# Substitutions in a minibinder against mouse alpha-2-HS-glycoprotein

The target was a fetuin-A-type cystatin domain of mouse alpha-2-HS-glycoprotein.

Target sequence: KLCPRCPLLTPFNDTNVVHTVNTALAAFNTQNNGTYFKLVEISRAQNVPLPVSTLVEFVIAATDCTAKEVTDPAKCNLLAEKQHGFCKANLMHNLGGEEVSVACKLF

Starting binder sequence: GKKKTKKQRKLEKYLKKLEKKEKKYEKKVKSYEGEDEEDDFDDMSDASLDIQALRAIRRLIKRLKALIAA

All structures and effects on binding described here were predicted computationally, not measured in a laboratory.

## 1. D40W and M44W

With D40W and M44W, predicted affinity stayed about where it was, and the starting design was retained. In the binder's loop, W40 reached target P4 and R5, while W44 added target A89 and N90 to the methionine's contacts. Binder F41 lost its backbone hydrogen bond to target K88, possibly offsetting the extra packing.

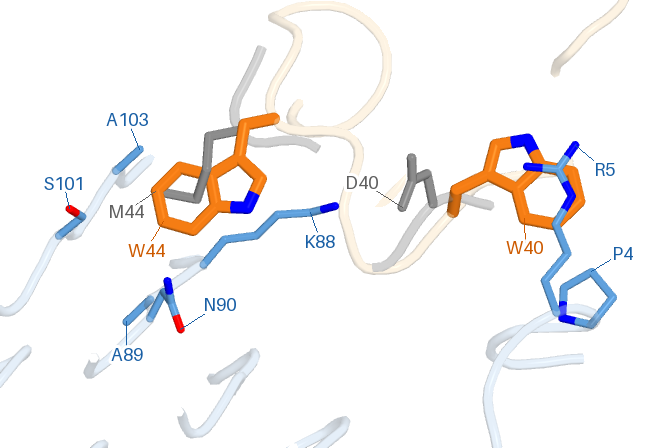
D40W and M44W near target P4, R5, K88 and N90, with old side chains gray, new ones orange and target residues blue. Each close-up shows one of several predicted models, with close polar atoms joined by dashes; the text goes by what most predictions agree on, which may be fewer bonds.

## 2. K10W and I57V

Once K10W and I57V were introduced, the binder was predicted to bind much as before, and neither was kept. W10, in the first helix, lay against target E81, which the lysine had only grazed. In the second helix, the smaller V57 still reached target F107.

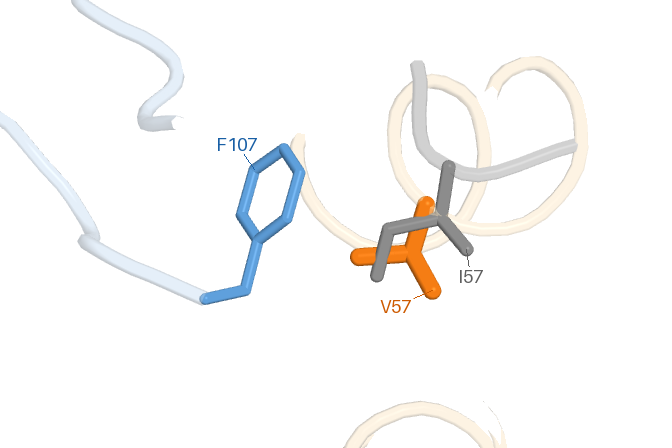
I57V beside target F107.

## 3. D39H and S48W

Relative to the starting design, D39H and S48W weakened the predicted interaction. Loop residue 39 exchanged its salt bridge with target R44 for a hydrogen bond and packing. In the second helix, W48 hydrogen-bonded to target E57, whereas serine had bonded to target K88. Either the lost charge pair or the added bulk could have been responsible.

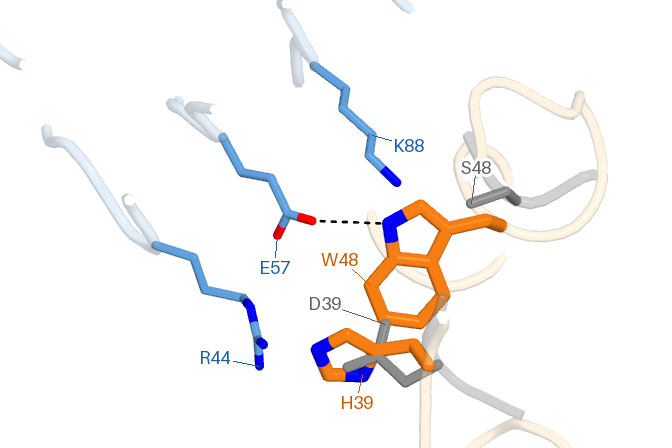
D39H and S48W with target R44, E57 and K88.

## 4. D46W and D50W

In the candidate carrying D46W and D50W, modelled binding was weaker than in the starting design. Both second-helix aspartates had formed salt bridges with target K105. The binder shifted, placing W46 against target K88 and S101 to A103, and W50 against target K105. This packing apparently did not repay the lost charge pairing.

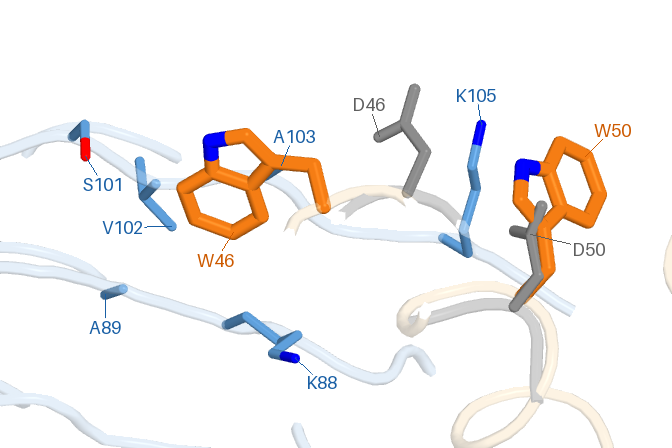
D46W and D50W near target K88, A103 and K105, with the old binder superimposed on the new pose.

## 5. Y14F, F41I and D46E

The combination of Y14F, F41I and D46E was predicted to stabilize binding and became the best design so far. Lacking the hydroxyl, first-helix F14 gave up hydrogen bonds to target H84 and the K82 backbone but lay along target A80 to H84. Loop residue I41 kept most of the phenylalanine's contacts, including target A45 and L55, and E46 preserved the salt bridge with target K105. No substitution could be credited alone.

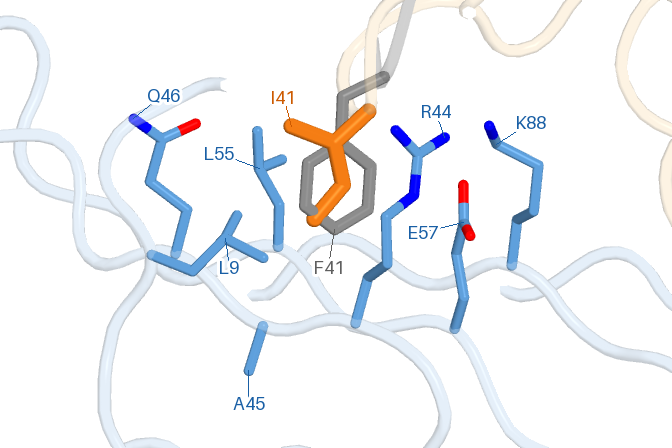
F41I among target R44, A45, Q46, L55 and E57.

## 6. F14Y and D36E

With F14Y and D36E, predicted affinity fell. Y14 recovered its hydrogen bonds but packed less broadly, and binder K10 and L11 lost contact with target E81. Loop residue 36 had no lasting target contact in either form, suggesting that the tyrosine was the cause in this background.

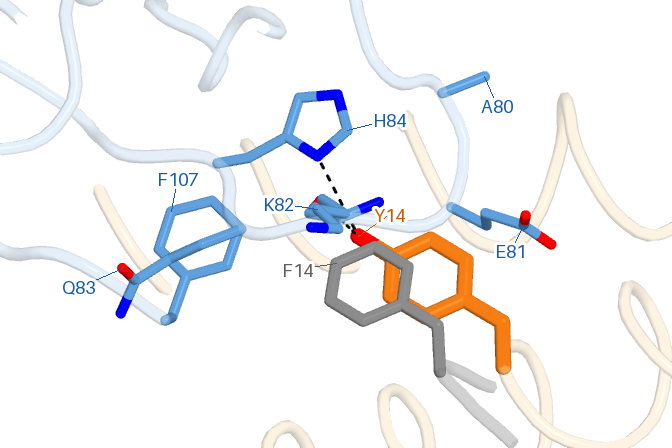
F14Y beside target A80 to H84 and F107.

## 7. K10N and L11Y

Once K10N and L11Y were made, computed binding was essentially unchanged, and neither was carried forward. Both first-helix positions still touched target E81, although residue 11 lost target A80. This target loop seemed to tolerate quite different neighbors.

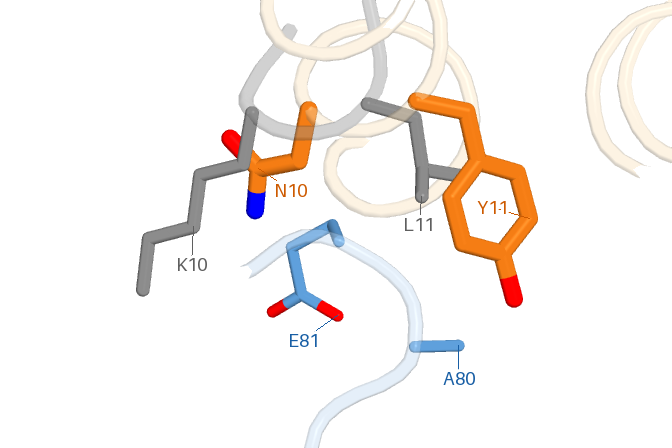
K10N and L11Y with target A80 and E81.

## 8. I41S and D43Q

Relative to the best design so far, I41S and D43Q made the predicted interaction neither stronger nor weaker, and were set aside. The small, polar S41 lost the isoleucine's packing around target L55, and both loop positions lost backbone hydrogen bonds to target K88. The contacts did not explain why this cost so little.

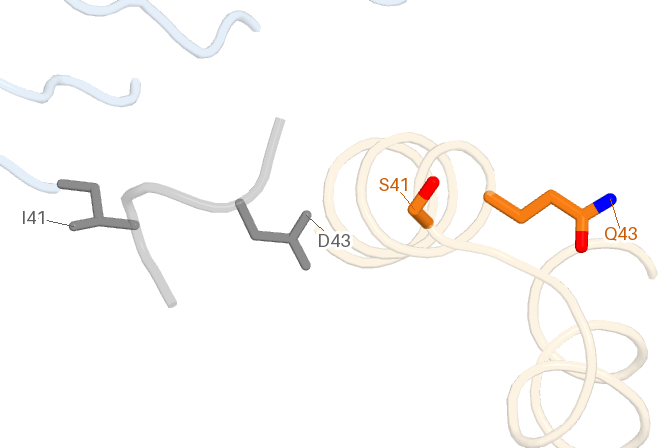
I41S and D43Q, with the old binder superimposed on the new pose and no target residue near enough to draw.

## 9. F14Y, E38Y and I41L

In the candidate with F14Y, E38Y and I41L, modelled binding about matched the best design so far, which was retained. L41 reproduced the isoleucine's contacts, loop residue 38 remained unengaged, and Y14 again traded packing for hydrogen bonds. A new salt bridge from binder K17 to target E81 may have helped accommodate the tyrosine this time.

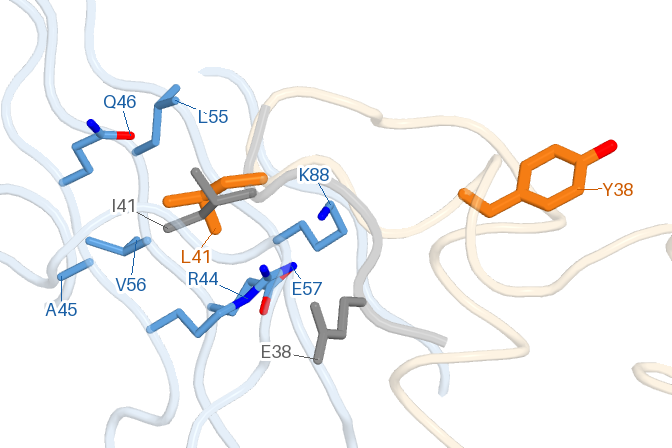
I41L and E38Y, shown with target R44, L55, E57 and K88.

## 10. K10Y and E46W

The pairing of K10Y and E46W was predicted to be strongly destabilizing for binding. The binder could not be placed reliably, leaving its new contacts unknown. Because position 10 had tolerated tryptophan, the likelier cause was replacing E46, a salt-bridge partner of target K105, with a bulky neutral ring.

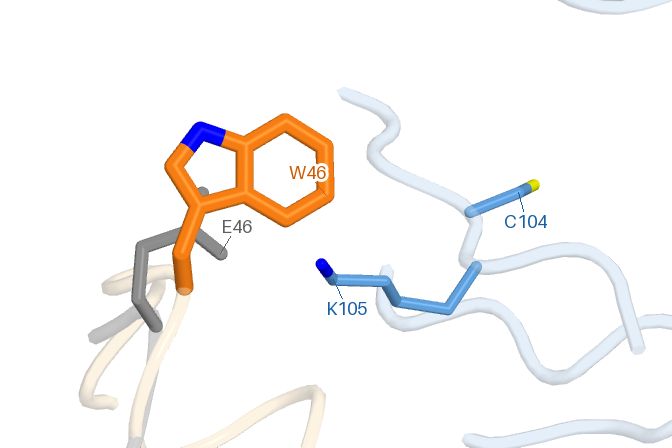
E46W with target C104 and K105.

## 11. D50N and L67M

With D50N and L67M, predicted affinity rose slightly, and both second-helix substitutions were carried forward. The neutral N50 surrendered a salt bridge and only brushed target K105, while M67 came just within reach of target A80. These marginal contacts offered no clear reason for the gain.

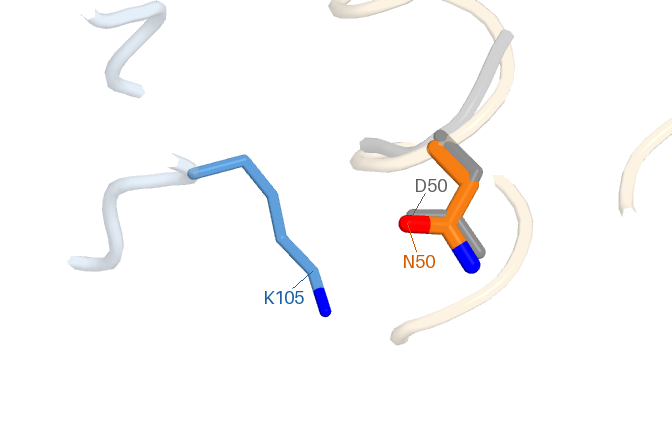
D50N beside target K105.

## 12. I41E and L49K

Once I41E and L49K were introduced, the binder was predicted to bind far more loosely, with no dependable placement. I41 had rested on a patch including target L55 and E57, and second-helix L49 on target F86, K88, A103 and K105. Each substitution would put a charge beside like charges, so repulsion and lost hydrophobic packing were plausible causes.

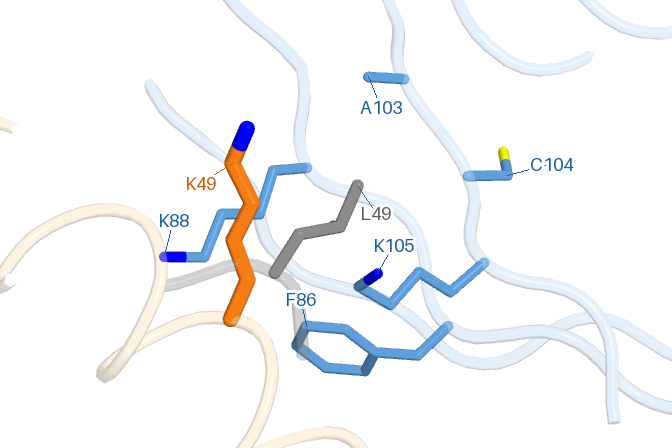
L49K with target F86, K88, A103 and K105.

## 13. I41W and I57F

Relative to the best design so far, I41W and I57F made the computed interaction much weaker. W41 occupied roughly the isoleucine's patch and F57 still met target F107, but binder F14 lost target H84. The larger rings may have disturbed the fit, although their effects were not separated.

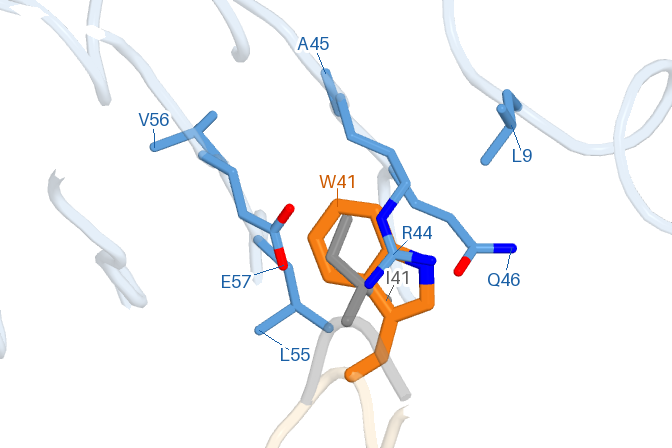
I41W among target R44, A45, L55, V56 and E57.

## 14. N50H and A56V

In the candidate bearing N50H and A56V, predicted binding was weaker than in the best design so far. H50, like asparagine, scarcely reached target K105. Second-helix V56 added target V59 to the alanine's contacts with target F86 and F107, but its branched side chain may have crowded this surface or suited the helix less well.

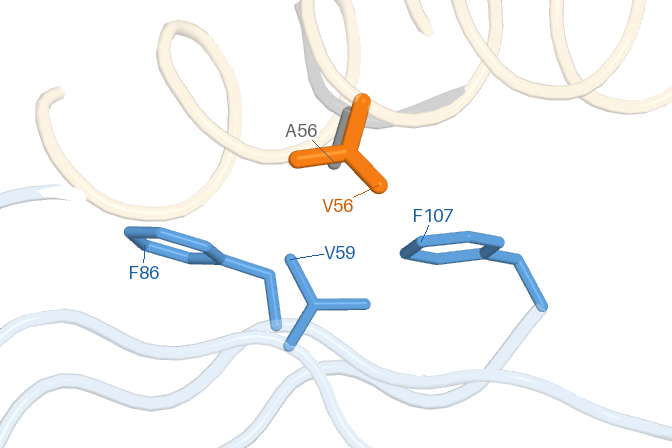
A56V with target V59, F86 and F107.

## 15. D42G and L60T

Together, D42G and L60T were predicted to stabilize binding, and both were kept. Loop residue 42 still only skimmed target L55, and second-helix T60 retained the leucine's contacts with target H84 and F107. Greater loop freedom or an easier fit at position 60 might have helped, but the contacts left the cause open.

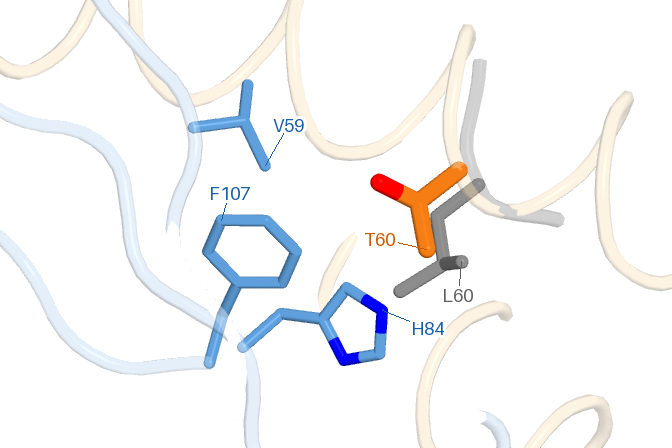
L60T with target V59, H84 and F107.

## 16. G34N and L64I

With G34N and L64I, predicted affinity remained about level, and neither was adopted. Loop residue 34 made no persistent target contact before or after, and the similarly hydrophobic I64 preserved only a glancing contact with target A80.

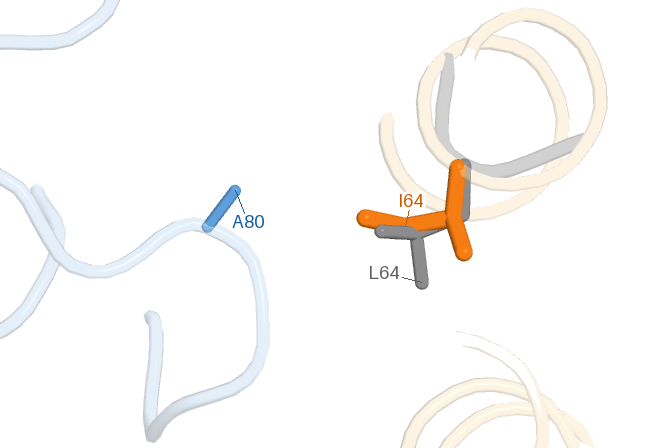
L64I beside target A80.

## Resulting design and preferences of the target

Candidate 15 was the best overall, with predicted binding far better than at the start. It carried Y14F, F41I, D42G, D46E, D50N, L60T and L67M.

Final binder sequence: GKKKTKKQRKLEKFLKKLEKKEKKYEKKVKSYEGEDEEDDIGDMSEASLNIQALRAIRRTIKRLKAMIAA

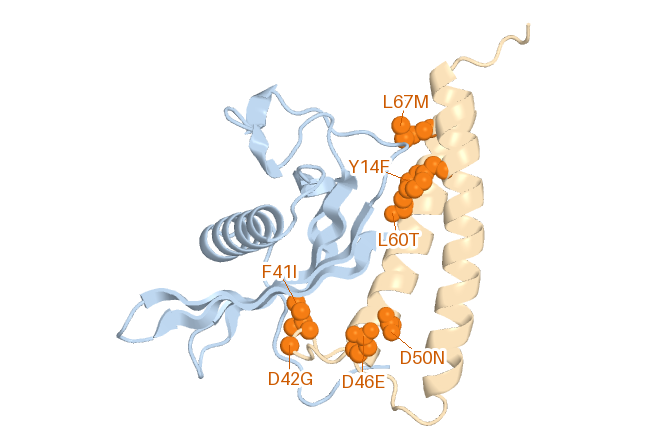
The final complex, with the target pale blue, the binder pale orange and side chains that differ from the start as orange spheres.

The predictions favored compact, mostly nonpolar side chains against the target's strands, with binder L49, A56, I57 and T60 together covering target H84, F86 and F107. Binder F14 suited target E81 to H84, although tyrosine was tolerated in one combination. Complementary charges surrounded this packing: binder D39 paired with target R44, binder E46 with target K105, and binder R59 and R63 with target E41. Binder position 50 did not need a charge, and position 41 accepted isoleucine, leucine or even serine.

The predictions disfavored tryptophan in place of the acid at binder position 46, and like charges facing the target at positions 41 and 49. They also disfavored the bulkier pairs D39H with S48W, I41W with I57F, and N50H with A56V. Each of these cautions came from substitutions made together, so individual contributions remained uncertain.